# Designing a minibinder for a PTS transporter subunit

The target was the PTS lactose/cellobiose transporter subunit IIA from Enterococcus avium.

Target sequence: MRKQMEAIQAAKAGNMGQADSKIHDAEQAIVEAHHSQTDMLTKEAQGEKTEITLLTVHSQDHLMTSIAFCDLAKEVIGLYDYLQRS

Starting binder sequence: SEQERIYRGQTEVLELIIEVAERVAPDEPAGKRVIRRSQELARRLRRLVASGDEASPAANAAINAEFRRLNVAAIPLIRRFLRENGA

This is the structural model for those sequences.
């Protein structure tokens, strides 16, 4: 969430290039986190019993929240860009 | 703290969501629901910030799930706002 919040703050300040860079960084971190989750699911599918823990559930919840927030942040950047051109 | 900064950022986003929904869909059921639920979550987050406390892990998971749902619901409203204003 920090990268997406930083992107929104950059857009609010009029720094659209910085806002776009922060969104790109957030997307890359999401891709990397998604690959780690996919690796865990592949191990379970290959018959390796993995104990589901509160930490695993919280990691998946954090990833899903970050994805949705990244999508929202892109729209908010567009909103600030519009408002500053008006 | 890091968690306090997250609560503050979420509050700012929710306040923006409310403002957009009030402008583009104040009389539509979906818009009214987004406004009400965003206001409720923002009030909860502001109380956490004021107390300096962090919610339990289960409560934070619920906060984040609601924030995610409101983010998803807000996207079409922001897009409508931009479309209606010639962006």
């Amino acid at each position: 969430m920090r990268k997406q919040m930083e992107a929104i703050q950059a857009a609010k300040a009029g720094n659209m290039g910085q806002a776009d860079s922060k969104i790109h960084d957030a997307e890359q971190a999401i891709v990397e986190a998604h690959h780690s989750q996919t690796d865990m699911l592949t191990k379970e599918a290959q018959g390796e019993k993995t104990e589901i823990t509160l930490l695993t559930v919280h990691s998946q919840d954090h990833l899903m929240t970050s994805i949705a927030f990244c999508d929202l942040a892109k729209e908010v950047i567009g909103l600030y860009d519009y408002l500053q051109r008006s | 703290s890091e968690q306090e900064r997250i609560y503050r950022g979420q509050t700012e986003v929710l306040e923006l969501i409310i403002e957009v929904a009030e402008r583009v869909a104040p009389d539509e059921p979906a818009g009214k629901r987004v406004i009400r639920r965003s206001q409720e979550l923002a009030r909860r987050l502001r109380r956490l910030v004021a107390s300096g406390d962090e919610a339990s892990p289960a409560a934070n998971a619920a906060i984040n799930a609601e924030f995610r749902r409101l983010n998803v619901a807000a996207i079409p409203l922001i897009r409508r706002f931009l479309r209606e204003n010639g962006a």

All structures and binding outcomes here were predicted from models, not measured.

## 1. L16I/R79V

L16I/R79V was predicted to destabilize the complex severely, so the starting design remained the reference, the best design so far. Binder L16, on helix 1, had rested against target V76, L79 and Y80, while R79, on helix 3, had formed a salt bridge with target E75. Valine cannot supply that charge, but the mutant could not be placed reliably, leaving the cause uncertain.

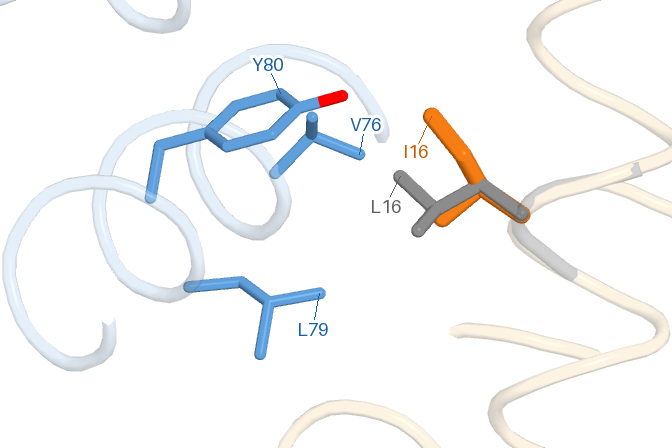
L16I overlaid on the reference pose, with the old side chain gray, the new one orange, and target V76, L79 and Y80 blue. Here and below, any dashes link polar atoms that lie close in one sampled model; the description keeps to bonds found in a majority of the models.

## 2. F67W/L82D

Predicted affinity fell sharply after F67W/L82D. On helix 3, tryptophan kept the phenylalanine's contacts with target M1 and F69 and added L72. Binder L82 had lain against target G78, L79 and Y82, whereas aspartate sat near target E75. Charge repulsion and lost hydrophobic packing plausibly hurt, although the larger ring may also have contributed.

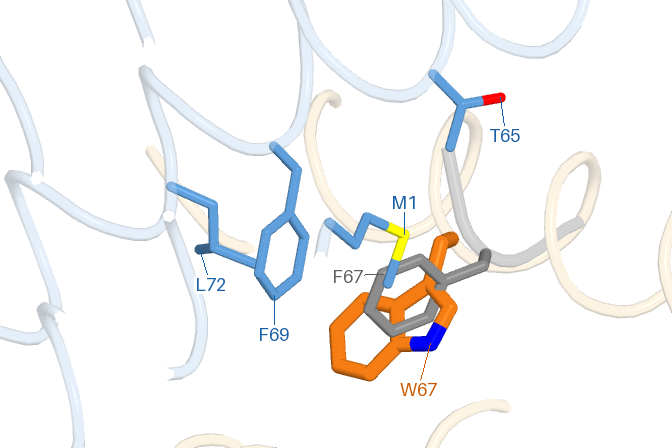
F67W with target M1, T65, F69 and L72.

## 3. R68F

Against the reference, R68F lost heavily on modelled affinity. The helix 3 arginine had formed a salt bridge with target D61 and packed against M64, T65 and A68. Phenylalanine instead touched target A68 and L72, and helix 1 contacts rearranged, suggesting that the rigid ring altered how the binder sat.

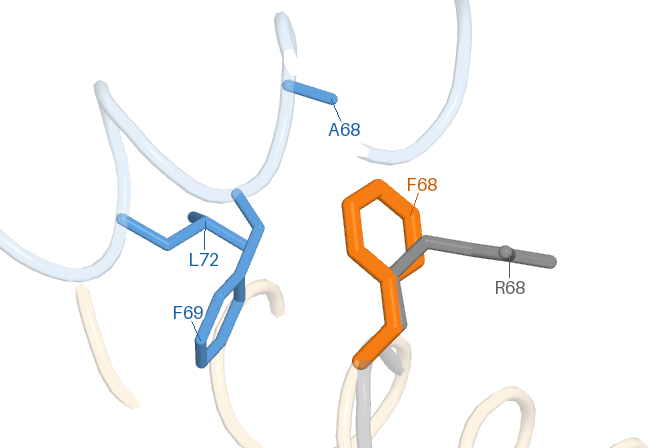
R68F, with the old binder overlaid on the new pose, beside target A68, F69 and L72.

## 4. F67L/R68N

Neither F67L/R68N nor the reference was predicted to bind better, and the reference stayed. Leucine gave up the contacts with target M1 and F69, while asparagine lost the bridge to target D61 and only grazed T65 and A68. That bridge thus appeared dispensable, pointing to the ring as the likelier problem in R68F.

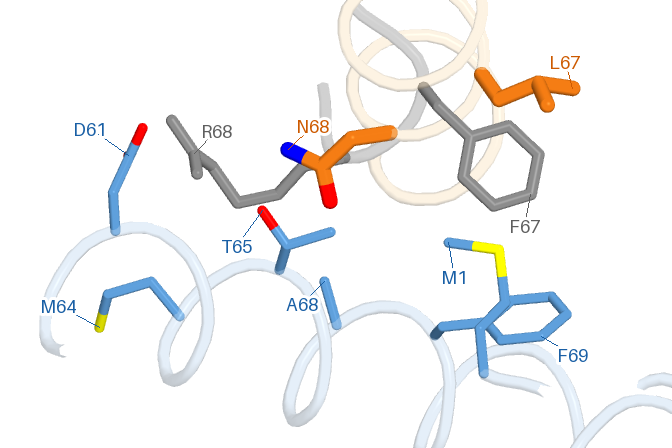
F67L/R68N with target M1, D61, M64, T65, A68 and F69.

## 5. G9A/F67Q/A74L

In silico, G9A/F67Q/A74L improved affinity and became the reference. On helix 3, A74 had scarcely reached target L72, but the longer leucine packed against it. Glutamine lost the contacts with target M1 and F69, and helix 1 position 9 went from brushing target M5 to brushing M1. Binder E19 also gained a salt bridge with target K12. Better hydrophobic packing and alanine's preference for helices may have helped, but no change was tested alone.

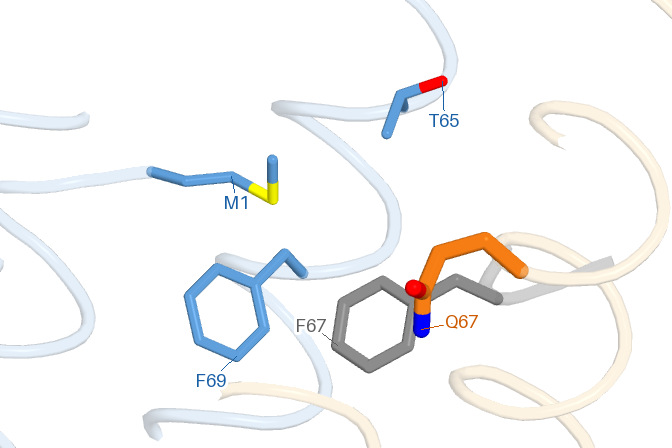
F67Q with target M1, T65 and F69.

## 6. R68E/F81Y/A87K

R68E/F81Y/A87K was predicted to weaken binding. Glutamate lost the arginine's packing against target M64 and A68, and lysine in the terminal loop lost the alanine's contact with target Y82. Tyrosine on helix 3 preserved the ring contacts with target L79 and Y82. An acid in the region of target D61 may have been unfavorable, though its effect was not isolated.

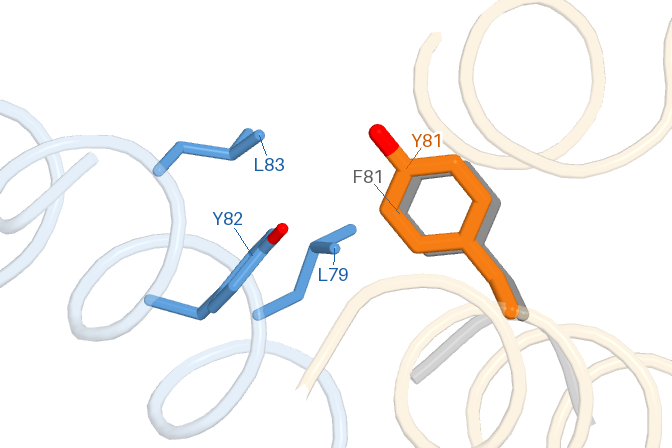
F81Y with target L79, Y82 and L83.

## 7. E12Q/L74E

E12Q/L74E greatly destabilized the modelled complex. Binder E12, on helix 1, had only skimmed target M5, while L74 had packed against target L72. Setting a charge against that leucine was the more likely fault, but there was no trustworthy pose to confirm it.

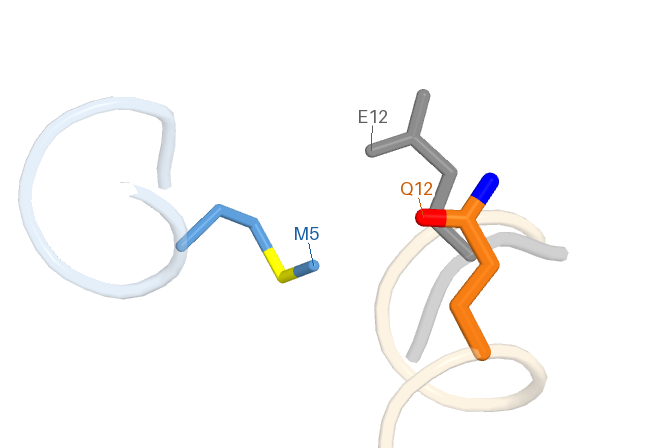
E12Q with target M5.

## 8. L74G/N85T

Following L74G/N85T, computed affinity dropped steeply. Glycine removed the side chain that had met target L72, and it tends to loosen helices. Binder N85, late in helix 3, had held target Y82 through packing and a backbone hydrogen bond. The mutant's placement was uncertain, and either change could have been responsible.

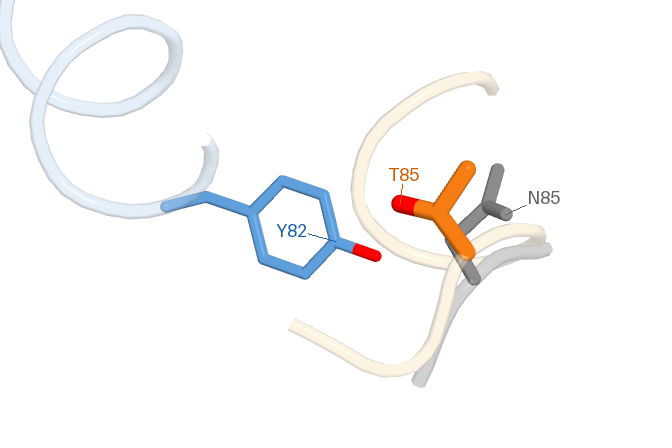
N85T with target Y82.

## 9. N64H

N64H won on predicted affinity and became the reference. The helix 3 asparagine had touched and hydrogen-bonded to target D61. Histidine lay against both target D61 and H62 and hydrogen-bonded to T65. As the only change, it earned the credit, probably because its polar ring covered more of this polar patch while still offering a hydrogen bond.

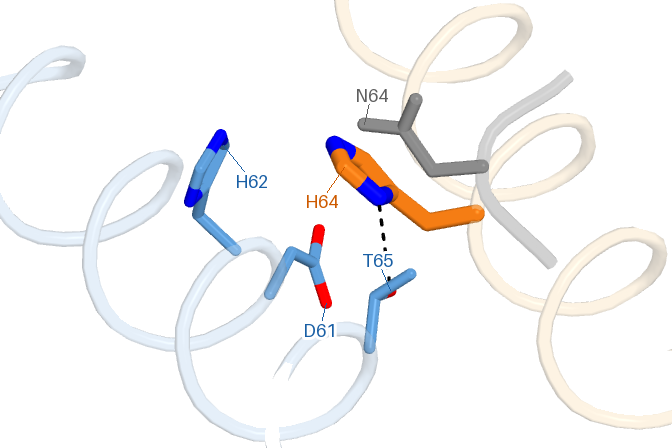
N64H with target D61, H62 and T65.

## 10. I6V/V13L/L74V

Between I6V/V13L/L74V and the reference, the reference was by far the better predicted binder. On helix 1, the shorter V6 lost contact with target H62, while L13 still met target F69. Binder V74 still reached target L72, but H64 no longer packed against target D61 and H62. These modest changes in size may together have disturbed the fit of both helices.

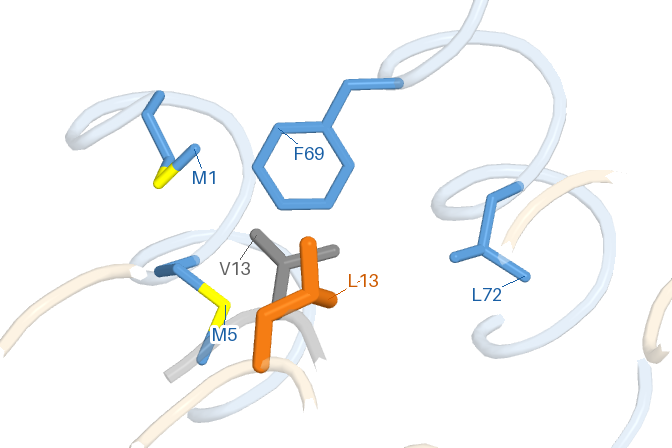
V13L with target M1, M5, F69 and L72.

## 11. R23M

The computed affinity of R23M was on par with the reference, which was retained. The helix 1 arginine had leaned on target L83, and methionine made only glancing contact with target L79, Y80 and L83. It apparently buried too little surface for its hydrophobicity to help.

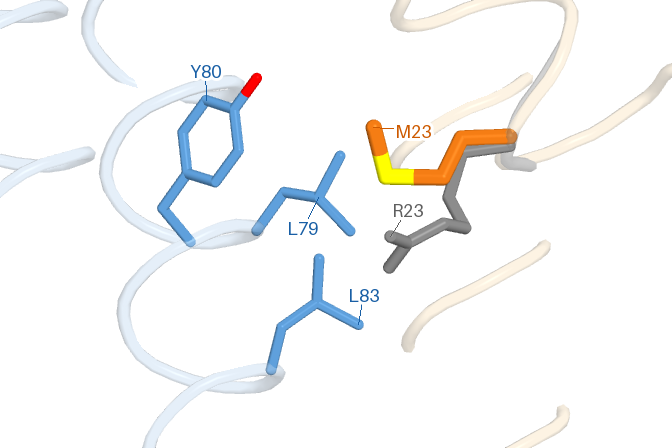
R23M with target L79, Y80 and L83.

## 12. L16I/H64N

L16I/H64N was predicted to weaken binding. Isoleucine, branched nearer the backbone than leucine, kept target M5 and I8 but lost F69. Asparagine returned to hydrogen-bonding with target D61, giving up H62 and T65. Undoing the earlier histidine gain could explain the decline, so isoleucine's share remained unclear.

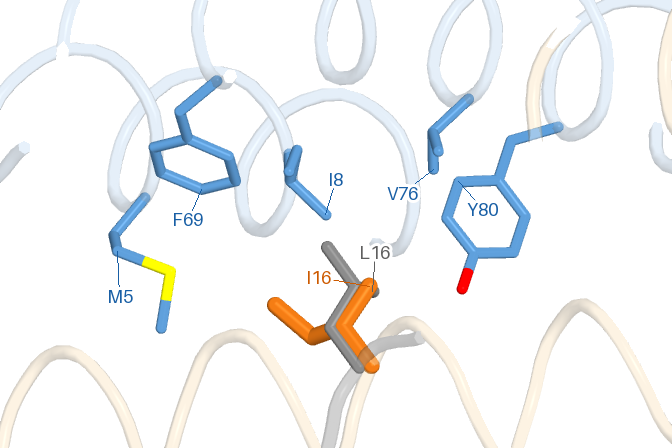
L16I with target M5, I8, F69, V76 and Y80.

## 13. H64N/Q67F

H64N/Q67F left the predicted stability of the complex about unchanged and was not kept. Asparagine again gave up target H62 and T65, while phenylalanine retained the glutamine's contact with target T65 and added M1. Packing the ring against methionine may have offset the loss of histidine.

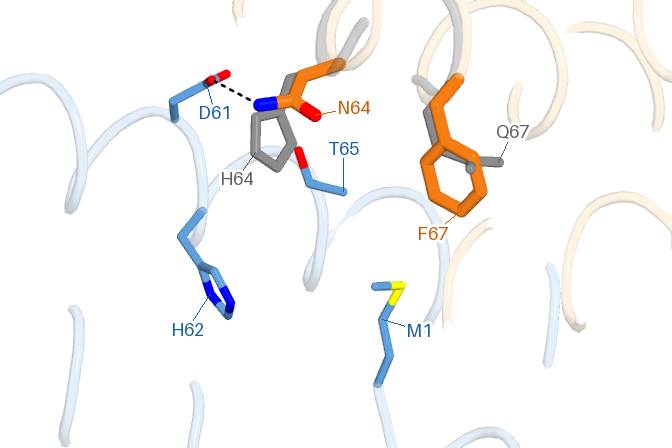
H64N/Q67F with target M1, D61, H62 and T65.

## 14. A61R/Q67F

Predicted affinity increased with A61R/Q67F, making it the reference. On helix 3, A61 had hardly reached target D61, whereas the long, positive arginine formed a salt bridge with it and also packed against target V57. Phenylalanine again met target M1 and T65, this time with binder H64 present. Both the charge pair and the ring may have contributed.

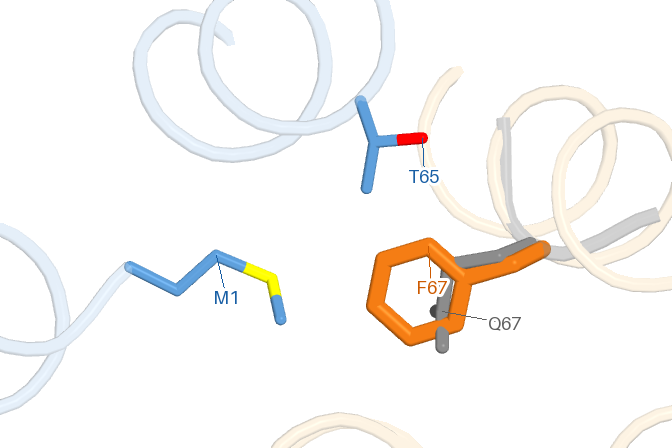
Q67F with target M1 and T65.

## 15. T11I

T11I tied with the reference on modelled affinity and was not kept. Neither threonine nor isoleucine at this helix 1 position made lasting contact with the target, which probably explained the tie.

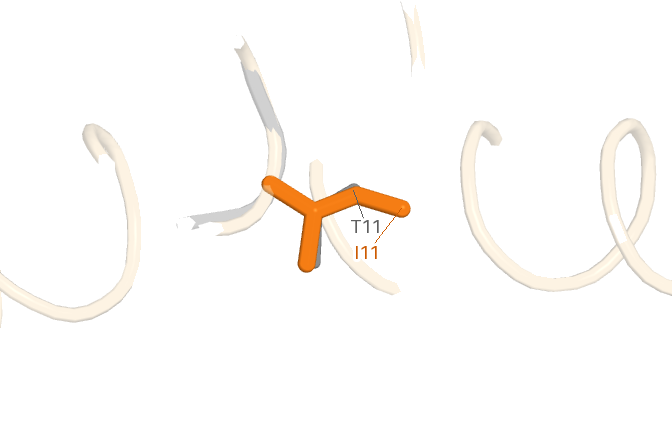
T11I, with no target residue close enough to draw.

## 16. I6Y/F81M

Neither I6Y/F81M nor the reference emerged as the better predicted binder, so the reference stood. Tyrosine kept the contact with target H62 and added M1, while methionine covered target L79 and Y82 as phenylalanine had. Binder H64 lost its packing against target T65, and N85 its backbone hydrogen bond to target Y82, perhaps cancelling any gain.

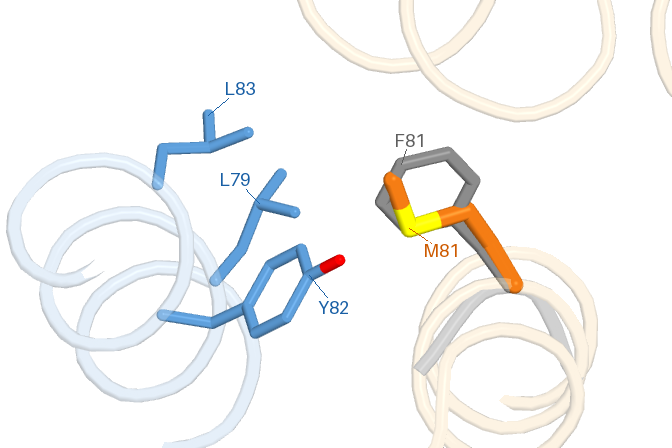
F81M with target L79, Y82 and L83.

## The best design and what the predictions favored

Mutant 14 was the best overall and was predicted to bind far better than the starting design. It carried G9A/A61R/N64H/A74L, with position 67 restored to phenylalanine.

Final binder sequence: SEQERIYRAQTEVLELIIEVAERVAPDEPAGKRVIRRSQELARRLRRLVASGDEASPAANRAIHAEFRRLNVALIPLIRRFLRENGA

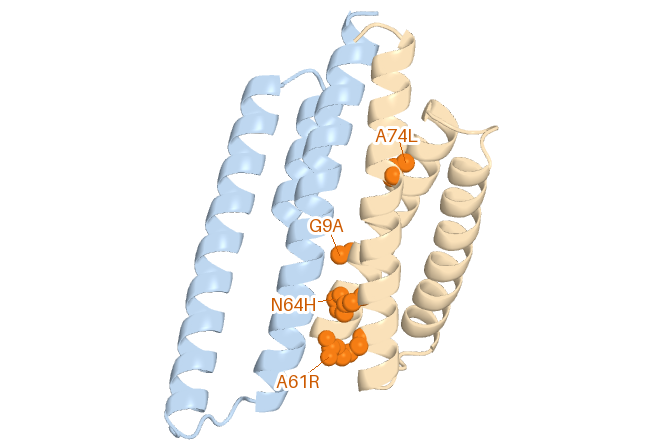
The final complex, with the target pale blue, the binder pale orange, and side chains that differ from the start as orange spheres.

The predictions favored an interface carried mainly by binder helix 3. Near target D61 and T65, they preferred histidine at binder position 64, the only gain traced to a single change. Arginine at 61 and phenylalanine at 67 helped as a pair. Against target L72, leucine appeared to suit binder position 74: mutants with glutamate, glycine or valine there all fared far worse, although each carried other changes.

Farther along, the favored design paired binder R79 with target E75 and set hydrophobic F81 and L82 against target L79 and Y82, with binder N85 also holding that tyrosine. Helix 1 supplied nonpolar packing through I6, V13, L16, I17, V20 and V24, plus a salt bridge from E19 to target K12.

The clearest thing to avoid was phenylalanine at binder position 68. Combined changes also argued, less directly, against acids at binder positions 68, 74 and 82, and against the pair L16I/R79V. Added hydrophobicity where the binder made little or no contact, as at 11 and 23, brought no predicted benefit.